User: The target is a DUF433 domain-containing protein from Cyanophyceae.

Target sequence: MTHQELETQLLALTPTEKAEAIQILTQTLNQGSYRITKTPGVCGSEACIANTRIPIWLLVESRRLGITEAQLLNDYPHISAADLVNAWAYANAHPEEIAAAIDKNEAA

Starting antibody Fv, with heavy (HC) and light (LC) chains each numbered sequentially: VH: QVQLVQSGAEVKKPGASVKVSCKASGYTFTTHRMHWVRQAPGQGLEWMGYIIPKYGRTKYNEKFKGKATMTSDTSASTAYMELSSLRSDDTAVYYCARALPLTFALDYWGQGTTVTVSS VL: DIVMTQSPSTLSASVGDRVTITCKASQSSDFILAWYQQKPGKAPKLLISDTSRLRSGVPSRFSGSGSGTEFTLTISSLQPDDFATYFCQQADYRGSTFGQGTKLEIK

In silico complex, binder last:
């Protein structure tokens, strides 16, 4: 589905359907926040997408370097769009943690 | 189509230095780490380090700290590796290779640059 | 440092054979494993990333598996183009280590 196709579909929704879509999307984001874990022995105990070896700081850095979400989803099919949205939400909530992790892992 | 093109073969005497270049095309140079890997004659692959071209940040294999210096020129989409105080055991093929962001595998490689150190 | 040890060092096989190359890590760690093919005079080519993820354009007769300290590359039915040297690599965002290589020769 292209951006334009998605936009056309969203704009065609009734006000009630838009409210329902927002609630569904918000609920998915909230559920995804429990899918970011810090597990001893995984990613150096840093925040990761649950059940993966993908630390949030690495996703944030990849995005800052200019890697698109489309590239990430295409190249890493075990990562969902919801996983990326949850990773960004985590990073927005923990900006100092993520910045420190980037500095620590790249300085060493 | 991603392509990494390295500078030509070099023959050097012990004590000299050499700078190998790696010109990238077919992608935005600053989006991926660029790694350097060496292969001595008849030997396996040995990771030397990487550079993050957007920031100029580097990480070296401890073995090559002080031997190798990695730089980049983002306006030329080119990575460089300089080897100093060359010895005969620095004779090898040196590859640049682009890393995937999340799995760190090296998905595209340069053709290699042979550096020969002999008296 | 994690040492990656491949076995066997040399493997002789015939077209059509099933072969398995093993890569053993000196310790279990939070790394990602890749496999490369290298032909004489050429740069290595990435076959598999993240233990089992086949790269686009790589034939489906190649597969990878493993966990912990032990990983395998399997070629289900050898073709003439598959005679080469194979390397495993452990990697993370801090660095990487390659195995010594396995030369796959025609019998």
């Amino acid at each position: 589905m292209t951006h334009q196709e998605l936009e056309t579909q969203l704009l065609a929704l009734t006000p009630t359907e838009k409210a329902e879509a927002i609630q569904i999307l918000t609920q998915t984001l909230n559920q995804g926040s429990y899918r970011i874990t810090k597990t001893p022995g995984v990613c150096g105990s840093e925040a990761c997408i649950a059940n993966t070896r993908i630390p949030i700081w690495l996703l944030v850095e990849s995005r800052r370097l200019g890697i698109t979400e489309a590239q990430l989803l295409n190249d890493y099919p075990h990562i969902s769009a919801a996983d990326l949205v949850n990773a960004w939400a985590y990073a927005n909530a923990h900006p100092e943690e993520i910045a420190a992790a980037i500095d620590k892992n790249e300085a060493a | 189509q991603v392509q990494l093109v390295q500078s030509g073969a070099e023959v050097k005497k012990p004590g000299a230095s050499v700078k190998v270049s790696c010109k990238a095309s077919g992608y935005t140079f600053t989006t991926h780490r660029m790694h350097w890997v060496r292969q001595a004659p008849g030997q396996g692959l040995e990771w030397m380090g990487y550079i993050i071209p957007k920031y100029g940040r580097t990480k070296y294999n401890e073995k090559f700290k002080g031997k190798a210096t990695m730089t980049s020129d983002t306006s030329a989409s080119t990575a460089y590796m300089e080897l100093s105080s060359l010895r005969s055991d620095d004779t090898a093929v040196y590859y640049c290779a682009r890393a995937l962001p999340l799995t760190f595998a090296l998905d595209y490689w340069g053709q290699g640059t042979t550096v020969t150190v002999s008296s | 440092d994690i040492v990656m040890t491949q076995s066997p060092s040399t493997l002789s096989a015939s077209v059509g054979d099933r072969v398995t190359i093993t890569c053993k890590a000196s310790q279990s760690s939070d790394f990602i494993l890749a496999w490369y093919q290298q032909k004489p005079g050429k740069a290595p080519k990435l076959l598999i990333s993240d233990t089992s993820r086949l790269r686009s354009g790589v034939p489906s007769r190649f597969s990878g598996s493993g966990s912990g300290t032990e990983f395998t590359l399997t070629i289900s039915s050898l073709q003439p183009d598959d005679f080469a040297t194979y390397f495993c690599q452990q990697a993370d965002y801090r660095g990487s280590t390659f195995g010594q290589g396995t030369k796959l020769e025609i019998k």

Model: The structures and binding effects described here, however plausible, are predictions rather than measurements.

User: What verdict would you give HC R33K+I52L+K54P for binding the target?

Model: Unfavourable; predicted binding drops sharply. HC K33 in CDR-H1 keeps the salt bridge to target E106, and HC L52 and P54 in CDR-H2 still touch target L65. But the proline loses lysine's hydrogen bond to the target R64 backbone, and links from HC R57 to target E106 and LC R53 to target D75 disappear. No one substitution can be singled out.

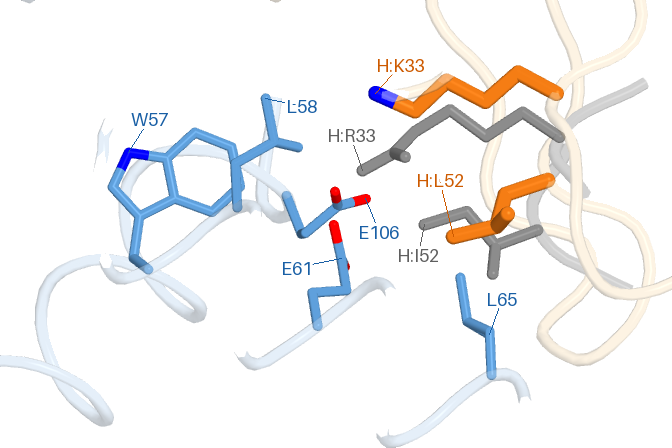
HC I52L and R33K near target E61, L65 and E106, with old side chains gray, new ones orange and target residues blue. Only one of the repeated predictions is pictured each time, with dashes for its possible hydrogen bonds; the text goes by what most predictions agree on, which may be fewer bonds.

User: True or false: HC L102Q binds less tightly than the starting design.

Model: True, it is predicted to bind far less tightly. This CDR-H3 leucine nestles among target I54, L58, L59, L72 and Y76. Glutamine gains a hydrogen bond to target S62 but loses target I54 and L58, probably a poor trade in such a hydrophobic pocket.

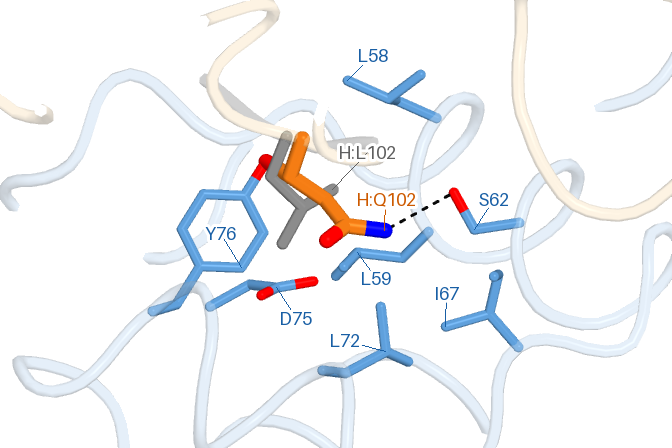
HC L102Q among target L58, L59, S62, L72 and Y76.

User: Explain whether HC T30W+Y55Q+T103V gains or loses affinity.

Model: It loses predicted affinity. HC Y55 in CDR-H2 rests on target L65, which glutamine only grazes. HC W30 stays peripheral and HC V103 still meets target Y76, while LC R53 loses its bond to the target D75 backbone. Removing the aromatic ring may contribute, but it is not tested alone.

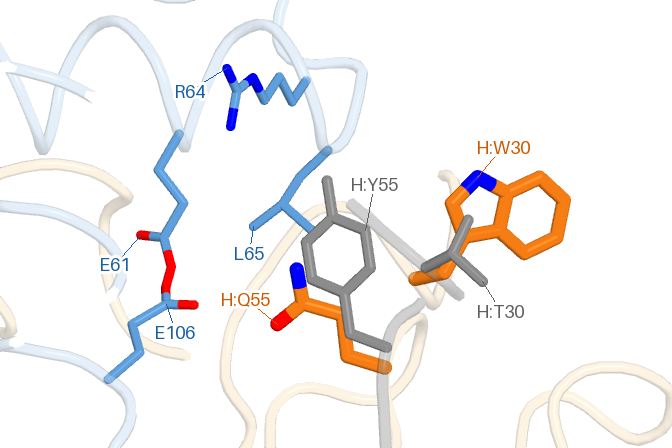
HC Y55Q and T30W with target E61, R64, L65 and E106.

User: What's the binding outcome of LC I32F?

Model: A predicted improvement, making this variant the current lead. The CDR-L1 isoleucine hardly reaches target R53, whereas phenylalanine lies against both target R53 and Y76. Its larger, flat ring plausibly fills a gap. LC R53 also gains a hydrogen bond to the target N74 backbone.

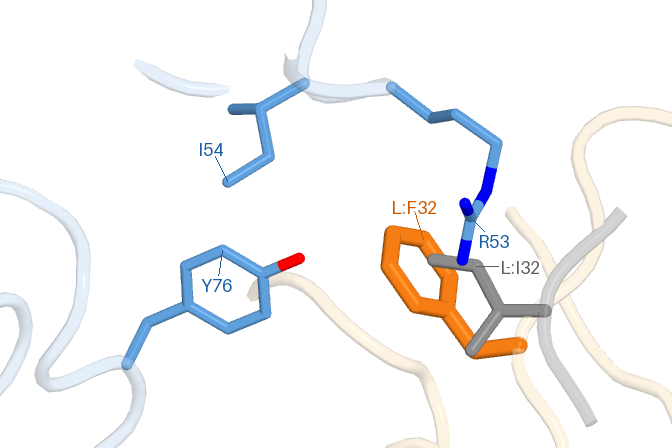
LC I32F beside target R53, I54 and Y76.

User: What would you expect HC T30S to do to binding, if anything?

Model: Probably weaken it, according to the prediction. Both side chains merely brush target L65 from CDR-H1, so their own contacts don't explain it. Nearby HC H32 loses contact with target I67, which may reflect a shift in the loop.

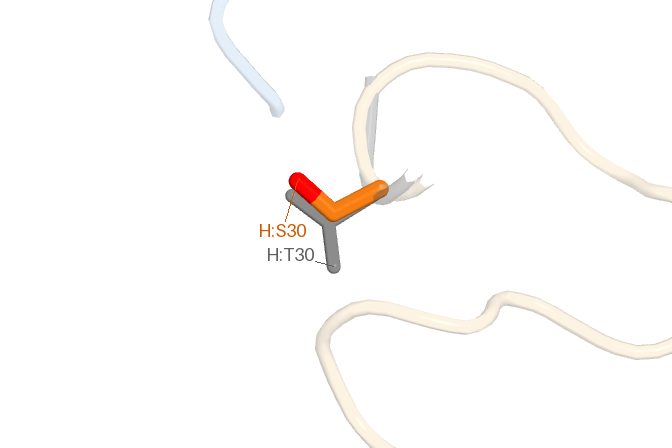
HC T30S, with no target residue close enough to draw.

User: What is your verdict on HC R33V+T58W with LC F32W?

Model: Unfavourable; computed binding falls steeply, and no reliable binding arrangement emerges, so the new contacts are unknown. In the current lead, HC R33 pairs with target E106, HC T58 skims target A108, and LC F32 meets target R53 and Y76. Lost charge or excess bulk are only guesses at the cause.

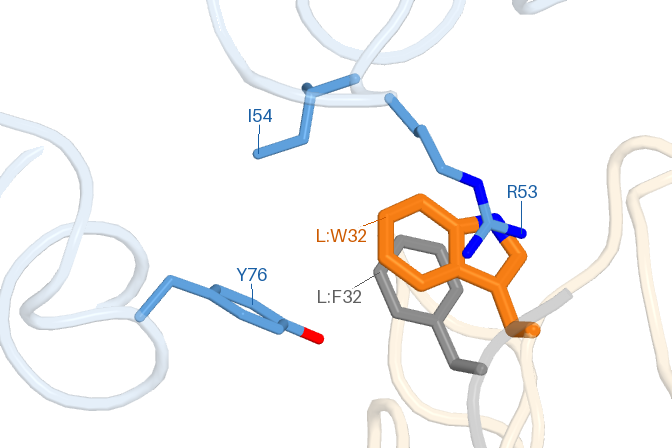
LC F32W with target R53, I54 and Y76.

User: True or false: HC H32F+R33Y+K59L binds less tightly than the current lead.

Model: True, modelled binding is weaker. HC F32 preserves the contact with target I67, and HC position 59 is marginal before and after. HC Y33 exchanges the salt bridge to target E106 for a hydrogen bond to target E61 and contact with target L65. This acidic area may prefer a positive charge, though the substitutions are not separated.

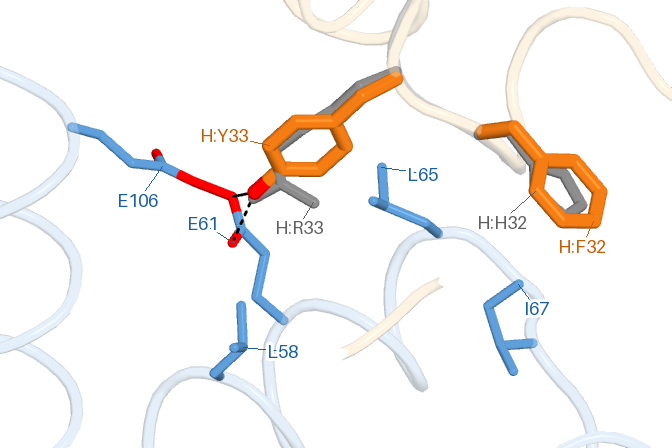
HC R33Y and H32F near target E61, L65, I67 and E106.

User: Does HC Y55K gain or lose affinity against the current lead?

Model: Neither; predicted affinity is conserved, and the substitution is not kept. Like tyrosine, lysine leans on target L65, and it adds salt bridges to target E61 and E106. The cost of stripping water from those charges and ordering a flexible side chain may cancel the benefit.

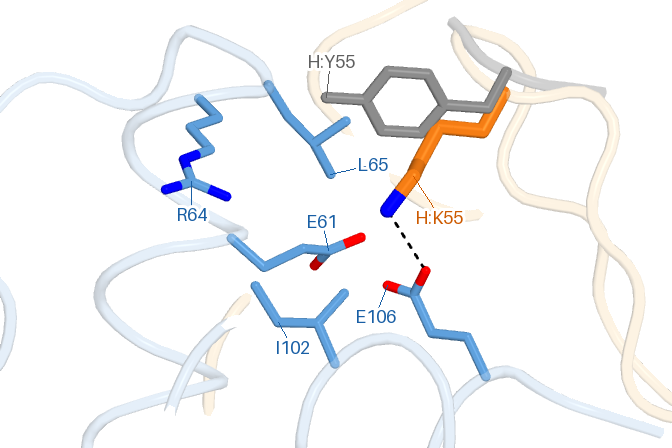
HC Y55K near target E61, L65 and E106.

User: What's the outcome of HC T31N with LC R53N+G95S?

Model: A reduction in predicted binding. HC N31 keeps target G66 and adds target I67. In CDR-L2, LC N53 stays against target P77, but its hydrogen bond moves from the backbone of target N74 to that of D75. LC position 95 makes no lasting contact either way. Elsewhere, LC D30 gains a salt bridge to target R53, HC R57 loses one to target D103, and HC I52 leaves target E106. These mixed changes offer no clear cause.

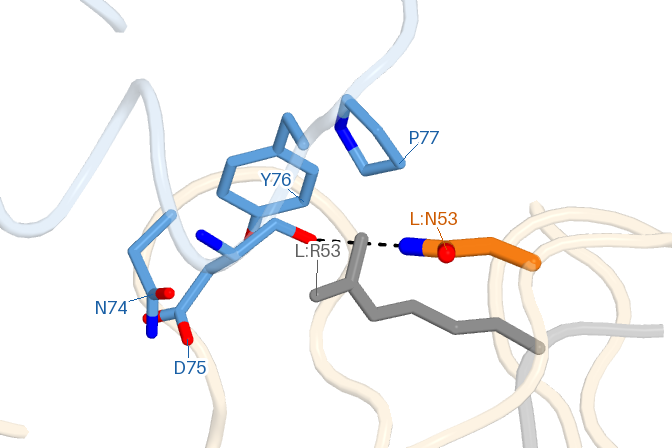
LC R53N beside target N74, D75, Y76 and P77.

User: How would you expect LC S29G to affect binding?

Model: It is expected to strengthen it, and joins LC I32F in the current lead. Neither residue does more than graze target R53. However, HC T103 now meets target D75, and hydrogen bonds form from LC D50 to target H78 and LC R53 to the target N74 side chain. Glycine's backbone freedom in CDR-L1 may let the antibody settle more closely.

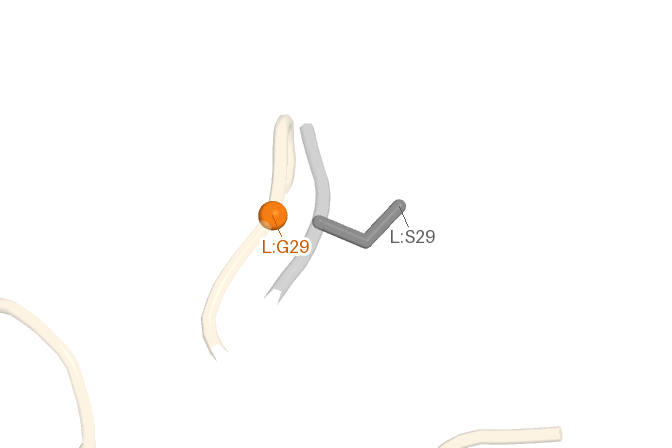
LC S29G, with no target residue near enough to show.

User: What verdict does LC F32L get?

Model: Unfavourable; predicted binding goes far down. Phenylalanine touches target R53, I54 and Y76 in the current lead, while leucine holds no stable contact. HC L100 and P101 also draw away from target D75. Hydrophobicity alone seems insufficient without the ring's shape and reach.

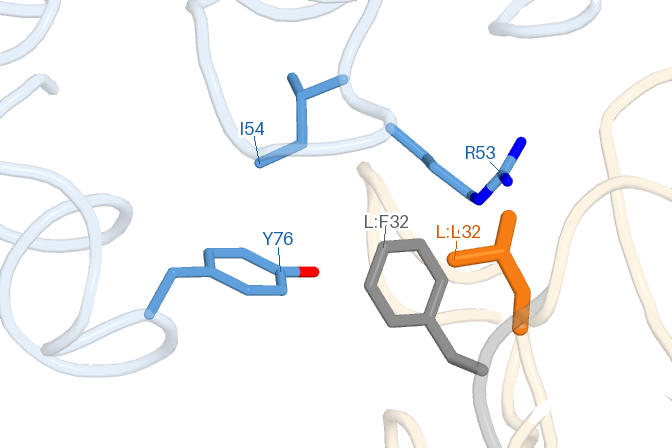
LC F32L beside target R53, I54 and Y76.

User: True or false: HC T31I+Y55K+T103V binds less tightly than the current lead.

Model: True, by a wide predicted margin. HC I31 adds contact with target I67, and HC K55 again bridges to target E61 and E106. HC T103, though, bonds to target D75 through both backbone and side chain, and valine, lacking a hydroxyl, retains only the contact with target Y76. Since HC Y55K was neutral earlier, that loss is a reasonable but unproven suspect.

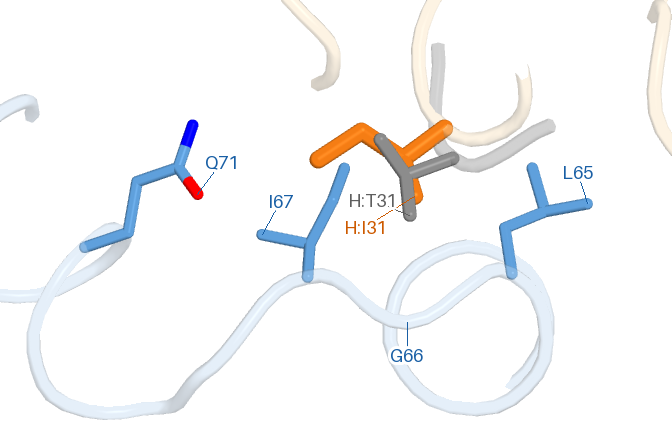
HC T31I near target L65, G66, I67 and Q71.

User: Explain whether HC L102I gains or loses affinity.

Model: Neither; computed affinity is about the same, so leucine stays. Isoleucine gives up target L58 but keeps target I54, L59, L72 and Y76, along with the backbone hydrogen bond to target D75. The pocket appears to tolerate different branching in an equally sized nonpolar side chain.

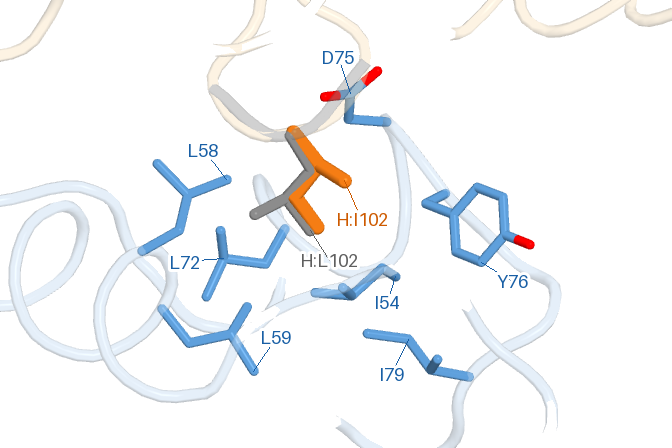
HC L102I among target I54, L58, L59, L72 and Y76.

User: What's the binding outcome of HC L102N?

Model: A large predicted reduction. Asparagine bonds to target S62 and touches target D75 and Y76, but abandons target I54, L58, L59 and L72. HC T31 and H32 lose contacts too. As with glutamine, a hydrogen bond apparently cannot replace hydrophobic burial here.

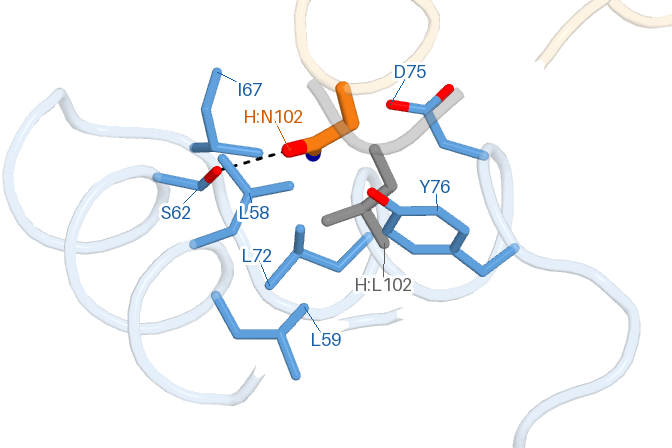
HC L102N among target L58, L59, S62, L72 and Y76.

User: What should LC F32V do to binding strength?

Model: Probably weaken it, on these predictions. Valine fails to maintain the ring's contacts with target R53, I54 and Y76, and new polar links elsewhere, including HC R33 to target E61, do not seem to compensate. Like leucine, it is likely too small for this space.

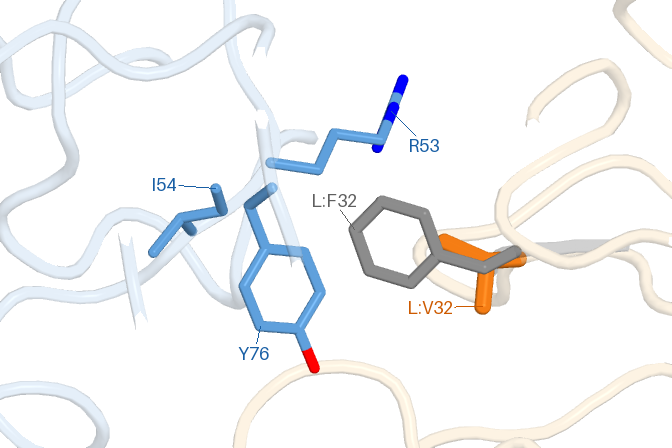
LC F32V beside target R53, I54 and Y76.

User: How would you judge HC P101T?

Model: Unfavourable; modelled binding is much weaker. This CDR-H3 proline sits against target I67, L72 and D75. Threonine instead touches target S62 and makes a backbone hydrogen bond to target Y76, while HC L100 loses target D75. Proline may supply both a nonpolar surface and the rigidity that positions its neighbours.

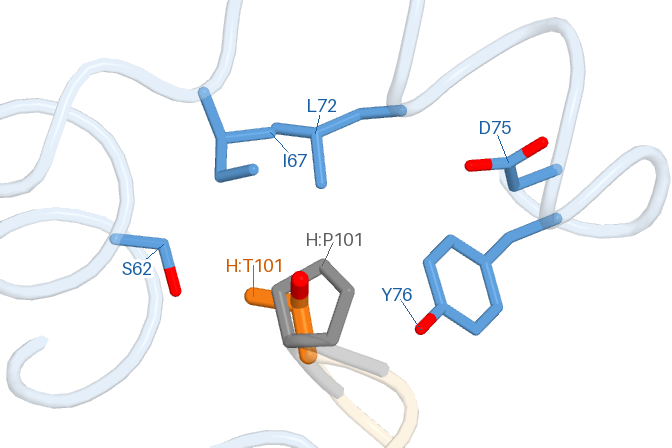
HC P101T with target S62, I67, L72, D75 and Y76.

User: True or false: HC I52V with LC R53K+D92N binds less tightly than the current lead.

Model: False; it is predicted to bind more tightly and becomes the current lead. HC V52 keeps target L65 but releases target E106, which gains a hydrogen bond from HC Y50. HC Y55 also bonds to target R64. LC K53 rests on target N74 and P77 without arginine's hydrogen bonds, and LC position 92 in CDR-L3 still has no persistent contact. The smaller valine might make room for its neighbours, but the credit belongs to the combination.

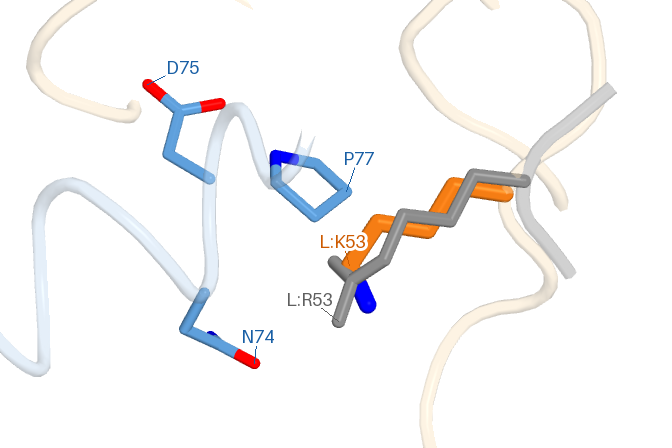
LC R53K beside target N74, D75 and P77.

User: Which design is best overall?

Model: That last variant, carrying HC I52V and LC S29G+I32F+R53K+D92N. It is predicted to bind far better than the start, with a confidently modelled interface.

Final sequence: VH: QVQLVQSGAEVKKPGASVKVSCKASGYTFTTHRMHWVRQAPGQGLEWMGYIVPKYGRTKYNEKFKGKATMTSDTSASTAYMELSSLRSDDTAVYYCARALPLTFALDYWGQGTTVTVSS VL: DIVMTQSPSTLSASVGDRVTITCKASQSGDFFLAWYQQKPGKAPKLLISDTSKLRSGVPSRFSGSGSGTEFTLTISSLQPDDFATYFCQQANYRGSTFGQGTKLEIK

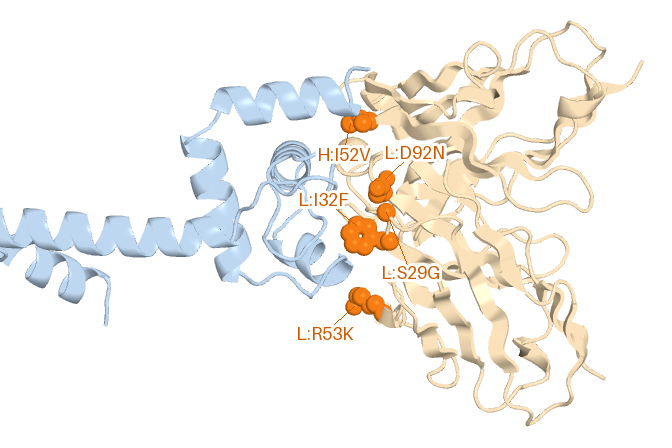
The final complex, with the target pale blue, the binder pale orange and side chains that differ from the start as orange spheres.

User: What does this target want from a binder?

Model: The predictions favour a hydrophobic centre: leucine or isoleucine at HC 102 in the pocket lined by target I54, L59, L72 and Y76, proline at HC 101, and phenylalanine at LC 32 against target I54 and Y76. Glycine at LC 29 helps, apparently indirectly.

Around that centre, they favour keeping HC T103 bonded to target D75, HC R33 paired with target E106, and CDR-H2 covering target L65, although that evidence comes mostly from combined substitutions. HC V52 with LC K53 and N92 is supported only as a set.

They argue against polar amides at HC 102, threonine at HC 101, smaller aliphatic residues at LC 32 and serine at HC 30. Extra salt bridges or hydrogen bonds do not by themselves promise better predicted binding, least of all when they cost nonpolar contact.